The surface this binder covers is a patch of strands and neighbouring loops, where leucines lie among lysines, glutamates and an arginine. It belongs to the hydrogenase assembly protein HupF from a Candidatus Aenigmatarchaeota archaeon.

Target sequence: MCLSKPQKVLEVKGKRVLIEFEGAKKLVRSPFPVKKNDYVLCQNNVVVQKISKKTAMEMIREWKEMNQWIQKQK

The binder is an antibody Fv, and its heavy chain (HC) and light chain (LC) start as: VH: QVQLVESGGGLVKPGGSLRLSCAASGFTFSNVFMNWVRQAPGKGLEWVGRIRTKALSYTTDHAAPVKGRFAISRDDSENTLYLQMNSLKTEDTAVYYCTTDGSGSDDNSEAGFGVWGQGTMVTVSS VL: DIQMTQSPSSLSASVGDRVTITCRAGQSNVNYVNWYQQKPGKAPKLLIYAGIFLASGVPSRFSGSGSGTDFTLTISSLQREDFATYYCQQRSGTTSFGGGTKVEIK

This is the structural model for those sequences.
Amino acid sequence: MCLSKPQKVLEVKGKRVLIEFEGAKKLVRSPFPVKKNDYVLCQNNVVVQKISKKTAMEMIREWKEMNQWIQKQK
Amino acid sequence: QVQLVESGGGLVKPGGSLRLSCAASGFTFSNVFMNWVRQAPGKGLEWVGRIRTKALSYTTDHAAPVKGRFAISRDDSENTLYLQMNSLKTEDTAVYYCTTDGSGSDDNSEAGFGVWGQGTMVTVSS
Amino acid sequence: DIQMTQSPSSLSASVGDRVTITCRAGQSNVNYVNWYQQKPGKAPKLLIYAGIFLASGVPSRFSGSGSGTDFTLTISSLQREDFATYYCQQRSGTTSFGGGTKVEIK
Repeated sequence: MCLSKPQKVLEVKGKRVLIEFEGAKKLVRSPFPVKKNDYVLCQNNVVVQKISKKTAMEMIREWKEMNQWIQKQK
Repeated sequence: QVQLVESGGGLVKPGGSLRLSCAASGFTFSNVFMNWVRQAPGKGLEWVGRIRTKALSYTTDHAAPVKGRFAISRDDSENTLYLQMNSLKTEDTAVYYCTTDGSGSDDNSEAGFGVWGQGTMVTVSS
Repeated sequence: DIQMTQSPSSLSASVGDRVTITCRAGQSNVNYVNWYQQKPGKAPKLLIYAGIFLASGVPSRFSGSGSGTDFTLTISSLQREDFATYYCQQRSGTTSFGGGTKVEIK
């Protein structure tokens, strides 16, 4: 099972975007405008979707709950 | 004022041990990954290792040359980073810097080693 | 550990020159490099993070570029205070520095 991890936009320079999840940072491209503190989803080093902070927090919470459940099944 | 101060350097014989300390101030130390970087006299920078935060279970990484000999730990209640060096070799002779991952500010946007101490000298010689 | 090959190891240039320093990653999974300046007797200073962003207080004559395995630091108009050694750094997993480039001003 794969879950998309929402990425927080840290910096923007033109179409290049620095994103972060849990301290792991990556430089990607965005074909549409994004700004610092936006939340996005990425595939193949490209921003594919901008999502609300509320949606991002719900996705992060679900990811953590599933990961904890997986750890308990070990 | 954001500051890192290393201490504990000195002269030690090959095979010996030494513990370095790095005192942090002016930022929320417990929220920041910390690194050790060394520099032999007249040589370049060499990353030694990293320790993560409590949220990531204080996990560590080490560069290959020191793996198994050096250990990184932190005491968040004392705002202090440590480097335990065992089985020291002459090639471990260097200035040891502690440095942050990021700027040390609440705005964690910088991706590099943003705050550095002044370093402490370790000399390993018979 | 990922090998970072930095070139040249040293160079001399005049005030006002454009200076280019290159760093090559030994593996293709290096997404970006950071760049540091170090003056004699001092701790390193972050110049460029995440390949292209200026650190706070860094003059705009410094810029970073690159993709794949080749990364470049450019100083568009060299100044007297730019005499220093410059290091690239990769952060894919563990981290490592290039061997450094000493810039001497004629």

Binder residues are marked HC or LC and numbered sequentially along each chain, not by an antibody scheme. Nothing is measured in a lab: structures and effects alike are computed. Each step makes a change to the reference, meaning the best design so far.

HC Asp107, in CDR-H3, forms a salt bridge with target Lys36. Does HC Asp107Ile impair predicted binding? No, it is left about intact, and the reference stays as it is. The isoleucine finds no steady partner and HC Asn108 loses its backbone hydrogen bond to target Lys25, while HC Ala111 and LC Tyr32 settle against that lysine. Either the salt bridge is worth little or the new packing offsets the losses.

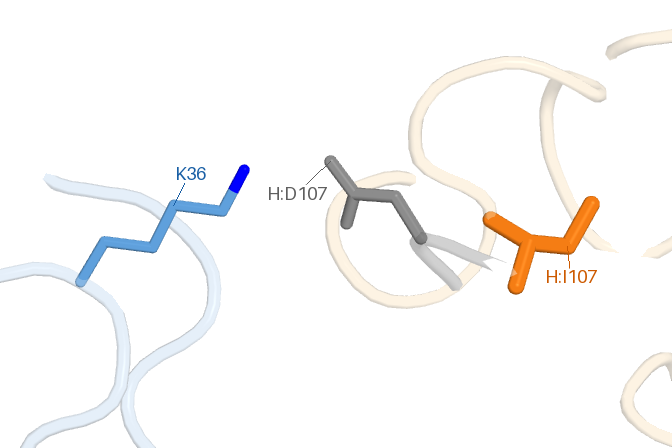
HC Asp107Ile beside target Lys36, with the old side chain gray, the new one orange and the target blue. Here and below, any dashes link polar atoms that lie close in one sampled model; the text goes by what most predictions agree on, which may be fewer bonds.

LC Tyr49, a framework residue, hydrogen-bonds to target Glu11 and rests against both Glu11 and Leu18. What does LC Tyr49Thr do to predicted affinity? It reduces it sharply. The variant cannot be placed reliably on the target, but threonine is probably too short to replace either the ring's packing or its distant hydroxyl.

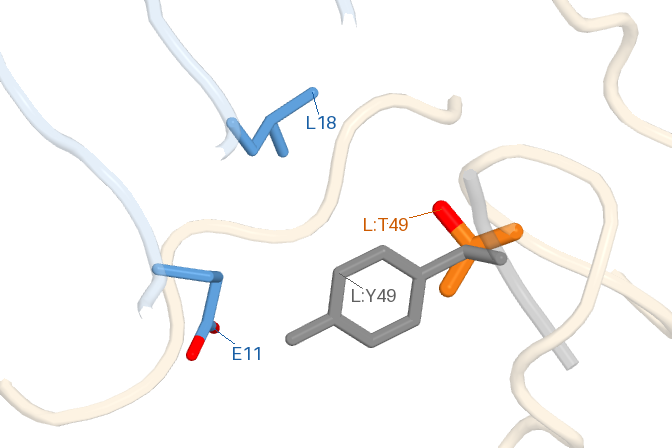
LC Tyr49Thr with target Glu11 and Leu18.

LC Ala50, in CDR-L2, sits against target Leu18. True or false: relative to the reference, LC Ala50Met would favor modelled binding. False; it would strongly disfavor it. No dependable arrangement of the complex emerges. A long methionine may simply not fit where a methyl group already meets the leucine.

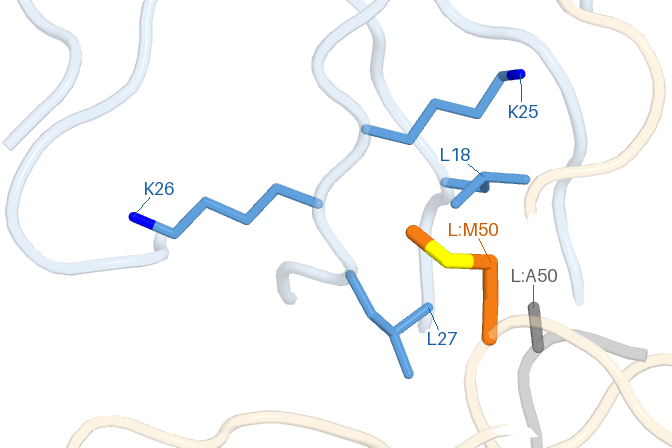
LC Ala50Met with target Leu18, Lys25, Lys26 and Leu27.

HC Glu110, in CDR-H3, makes a backbone hydrogen bond to target Lys25. Is HC Glu110Thr expected to impair binding? No, predicted binding is about the same, and the change is not kept. Threonine makes the same bond, which suggests that the glutamate side chain is not essential to it.

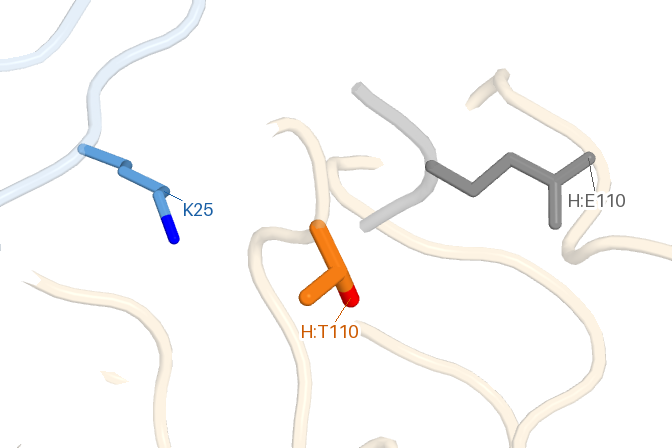
HC Glu110Thr with target Lys25.

LC Tyr32, in CDR-L1, only grazes target Lys25, Lys26 and Leu27. What does LC Tyr32His do to computed affinity? It lowers it greatly, and the binder's position becomes uncertain. Such light contacts do not explain so large a loss, though the smaller, more polar ring might cover this stretch less well.

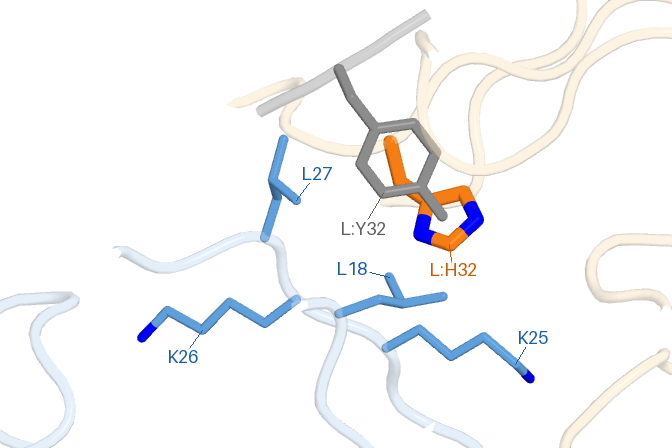
LC Tyr32His with target Leu18, Lys25, Lys26 and Leu27.

LC Tyr49Leu puts an aliphatic side chain where the tyrosine meets target Glu11 and Leu18. True or false: this would favor predicted binding. False; it would disfavor it heavily, leaving no trustworthy picture of the contacts. Since leucine and threonine both fall far short, the position seems to need the tyrosine's reach, its ring and hydroxyl together.

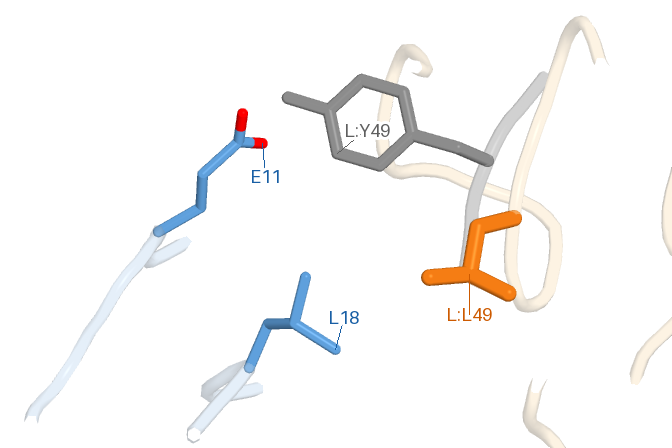
LC Tyr49Leu with target Glu11 and Leu18.

LC Ile52, in CDR-L2, makes a backbone hydrogen bond to target Lys13 and lies against Lys13, Arg16 and Leu27. Does LC Ile52Gln impair modelled binding? Yes, severely, and the new contacts cannot be read with confidence. A polar amide is probably a poor match for the leucine and the hydrocarbon stems of the lysine and arginine.

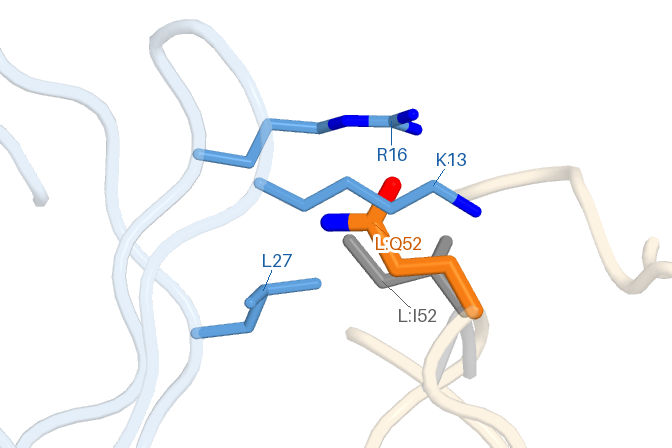
LC Ile52Gln, laid onto the reference pose, with target Lys13, Arg16 and Leu27.

HC Glu110Asp shortens the residue whose backbone bonds to target Lys25, while keeping its charge. What does this do to predicted affinity? It reduces it, and the complex is no longer well defined. Neutral threonine is tolerated here, so charge is unlikely to be what counts. Aspartate may instead favor a different loop shape.

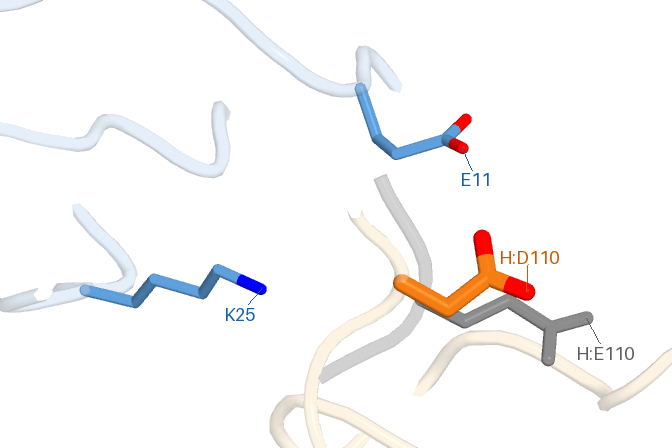
HC Glu110Asp with target Glu11 and Lys25.

LC Tyr32Leu removes the ring that brushes target Lys25, Lys26 and Leu27. True or false: this would favor computed binding. False; it would disfavor it, though less than histidine does. With no reliable placement the reason is a guess: leucine may retain some of the tyrosine's nonpolar cover while lacking its broad, flat face.

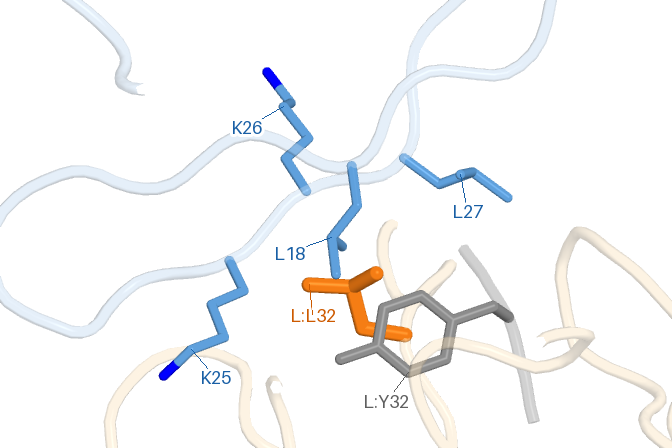
LC Tyr32Leu with target Leu18, Lys25, Lys26 and Leu27.

LC Asn31, in CDR-L1, touches target Leu27 and hydrogen-bonds to its backbone. Does LC Asn31Tyr impair predicted binding? Yes, by a wide margin, and the binder finds no convincing seat. A short amide is well suited to pairing with a strand's backbone, whereas tyrosine probably loses that bond and crowds the site.

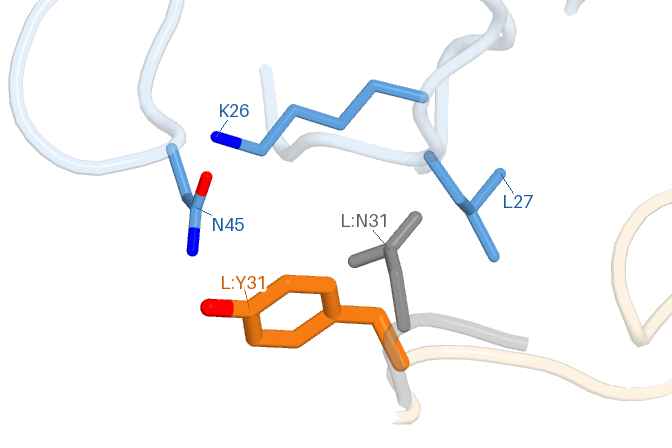
LC Asn31Tyr, laid onto the reference pose, with target Lys26, Leu27 and Asn45.

LC Ile52Thr keeps a branched side chain at the position facing target Lys13, Arg16 and Leu27. What happens to modelled affinity? It falls steeply, and the contacts are left unresolved. Branching alone is apparently not enough, as threonine is smaller and more polar than isoleucine.

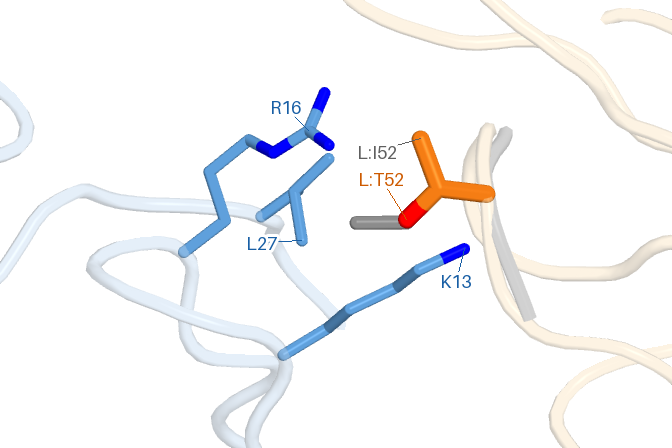
LC Ile52Thr, laid onto the reference pose, with target Lys13, Arg16 and Leu27.

LC Ile52Gly removes altogether the side chain that meets those same target residues. True or false: this would favor predicted binding. False; it would greatly disfavor it, and no clear binding geometry remains. Glycine could still make a backbone hydrogen bond, but it offers no side-chain packing and may loosen the loop.

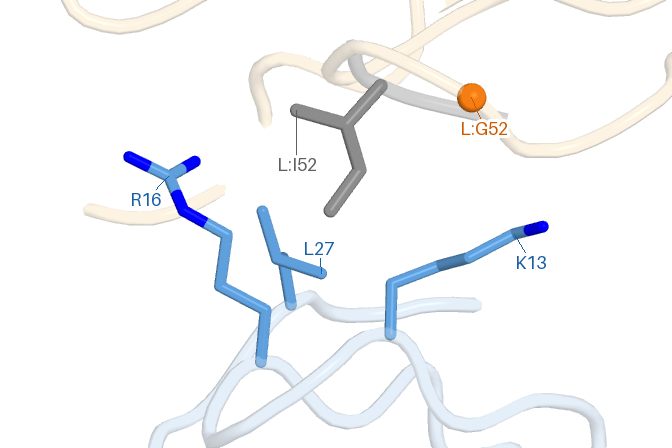
LC Ile52Gly with target Lys13, Arg16 and Leu27.

LC Gly51, in CDR-L2, has no steady contact with the target. Does LC Gly51Thr impair computed binding? No, it improves it, and this variant replaces the starting design as the reference. The threonine just reaches target Leu27, while LC Ile52 loses its packing against that leucine. This exchange hardly explains the gain. Replacing a flexible glycine may steady a loop whose neighbouring residues all meet the target.

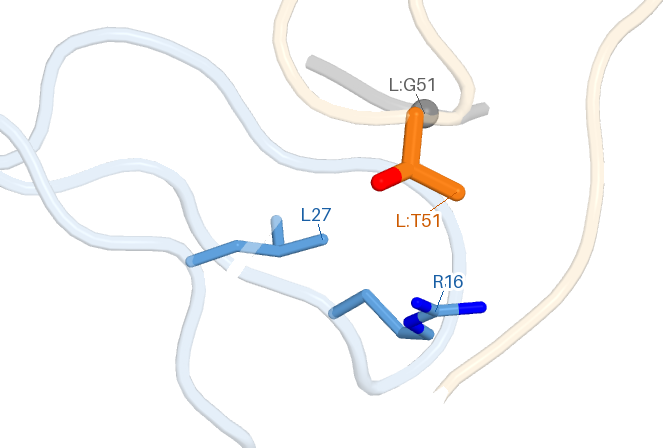
LC Gly51Thr with target Arg16 and Leu27.

LC Arg91, in CDR-L3, also has no lasting target contact. What does LC Arg91Glu do to predicted affinity? It raises it greatly, and the change joins LC Gly51Thr in a new reference. The glutamate has no steady target partner either, but HC Phe33 now packs against target Glu22 and HC Ser109 hydrogen-bonds to target Glu11. The effect looks indirect: swapping a positive charge for a negative one may suit this lysine-rich surface, or may let the HC loops settle closer.

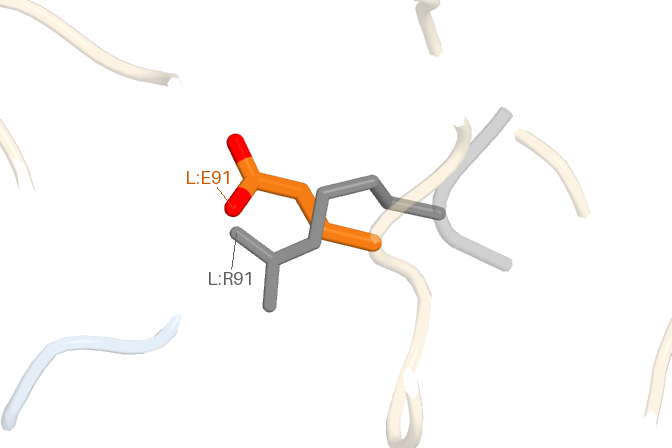
LC Arg91Glu, with no target residue near enough to be drawn.

In this reference LC Ile52 again touches target Leu27, as well as Lys13 and Arg16, and keeps its backbone bond to Lys13. True or false: LC Ile52Ser would favor modelled binding. False; it would disfavor it, so the change is dropped. Serine preserves the backbone bond but loses the packing, and LC Phe53 no longer rests on target Leu18. As with glutamine, threonine and glycine, the likely cost is the loss of isoleucine's nonpolar bulk.

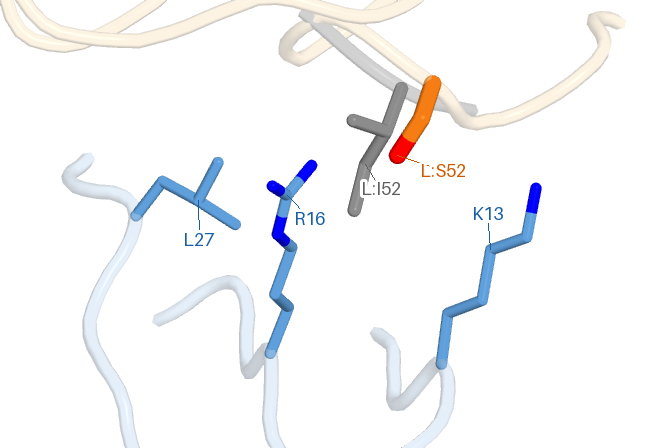
LC Ile52Ser with target Lys13, Arg16 and Leu27.

The best design overall carries LC Gly51Thr and LC Arg91Glu. It is predicted to bind far better than the start, although its modelled interface is only moderately certain.

Its sequence is: VH: QVQLVESGGGLVKPGGSLRLSCAASGFTFSNVFMNWVRQAPGKGLEWVGRIRTKALSYTTDHAAPVKGRFAISRDDSENTLYLQMNSLKTEDTAVYYCTTDGSGSDDNSEAGFGVWGQGTMVTVSS VL: DIQMTQSPSSLSASVGDRVTITCRAGQSNVNYVNWYQQKPGKAPKLLIYATIFLASGVPSRFSGSGSGTDFTLTISSLQREDFATYYCQQESGTTSFGGGTKVEIK

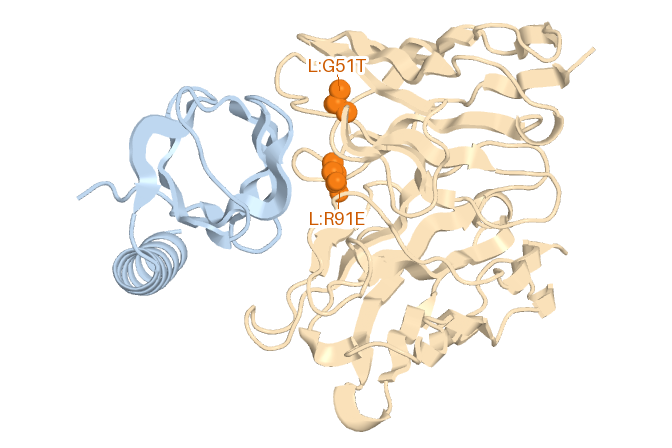
The whole final complex, with the target pale blue, the binder pale orange and the side chains that differ from the start as orange spheres.

For this target, the predictions favor a binder that lays closely fitted nonpolar side chains over target Leu18 and Leu27, with hydrogen bonds around them. The LC carries most of this. It does best with tyrosine at LC 49 to reach target Glu11, a small alanine at LC 50, isoleucine at LC 52, asparagine at LC 31 to pair with the target backbone, and tyrosine at LC 32. LC Phe53 also packs broadly, though no step tests it. Threonine is favored over glycine at LC 51, and glutamate strongly over arginine at LC 91, despite little or no direct contact.

In the final model the HC adds packing from HC Phe33 and HC Leu56 on target Glu22, hydrogen bonds from HC Ser109 to target Glu11 and Lys36, and salt bridges from HC Asp101 to target Lys25 and from HC Asp107 to target Lys36. The HC positions tested are more forgiving: HC 107 accepts isoleucine, and HC 110 accepts threonine, though not aspartate. The predictions argue against adding bulk at LC 31 or LC 50, trading away either of the two LC tyrosines, and making LC 52 smaller or more polar.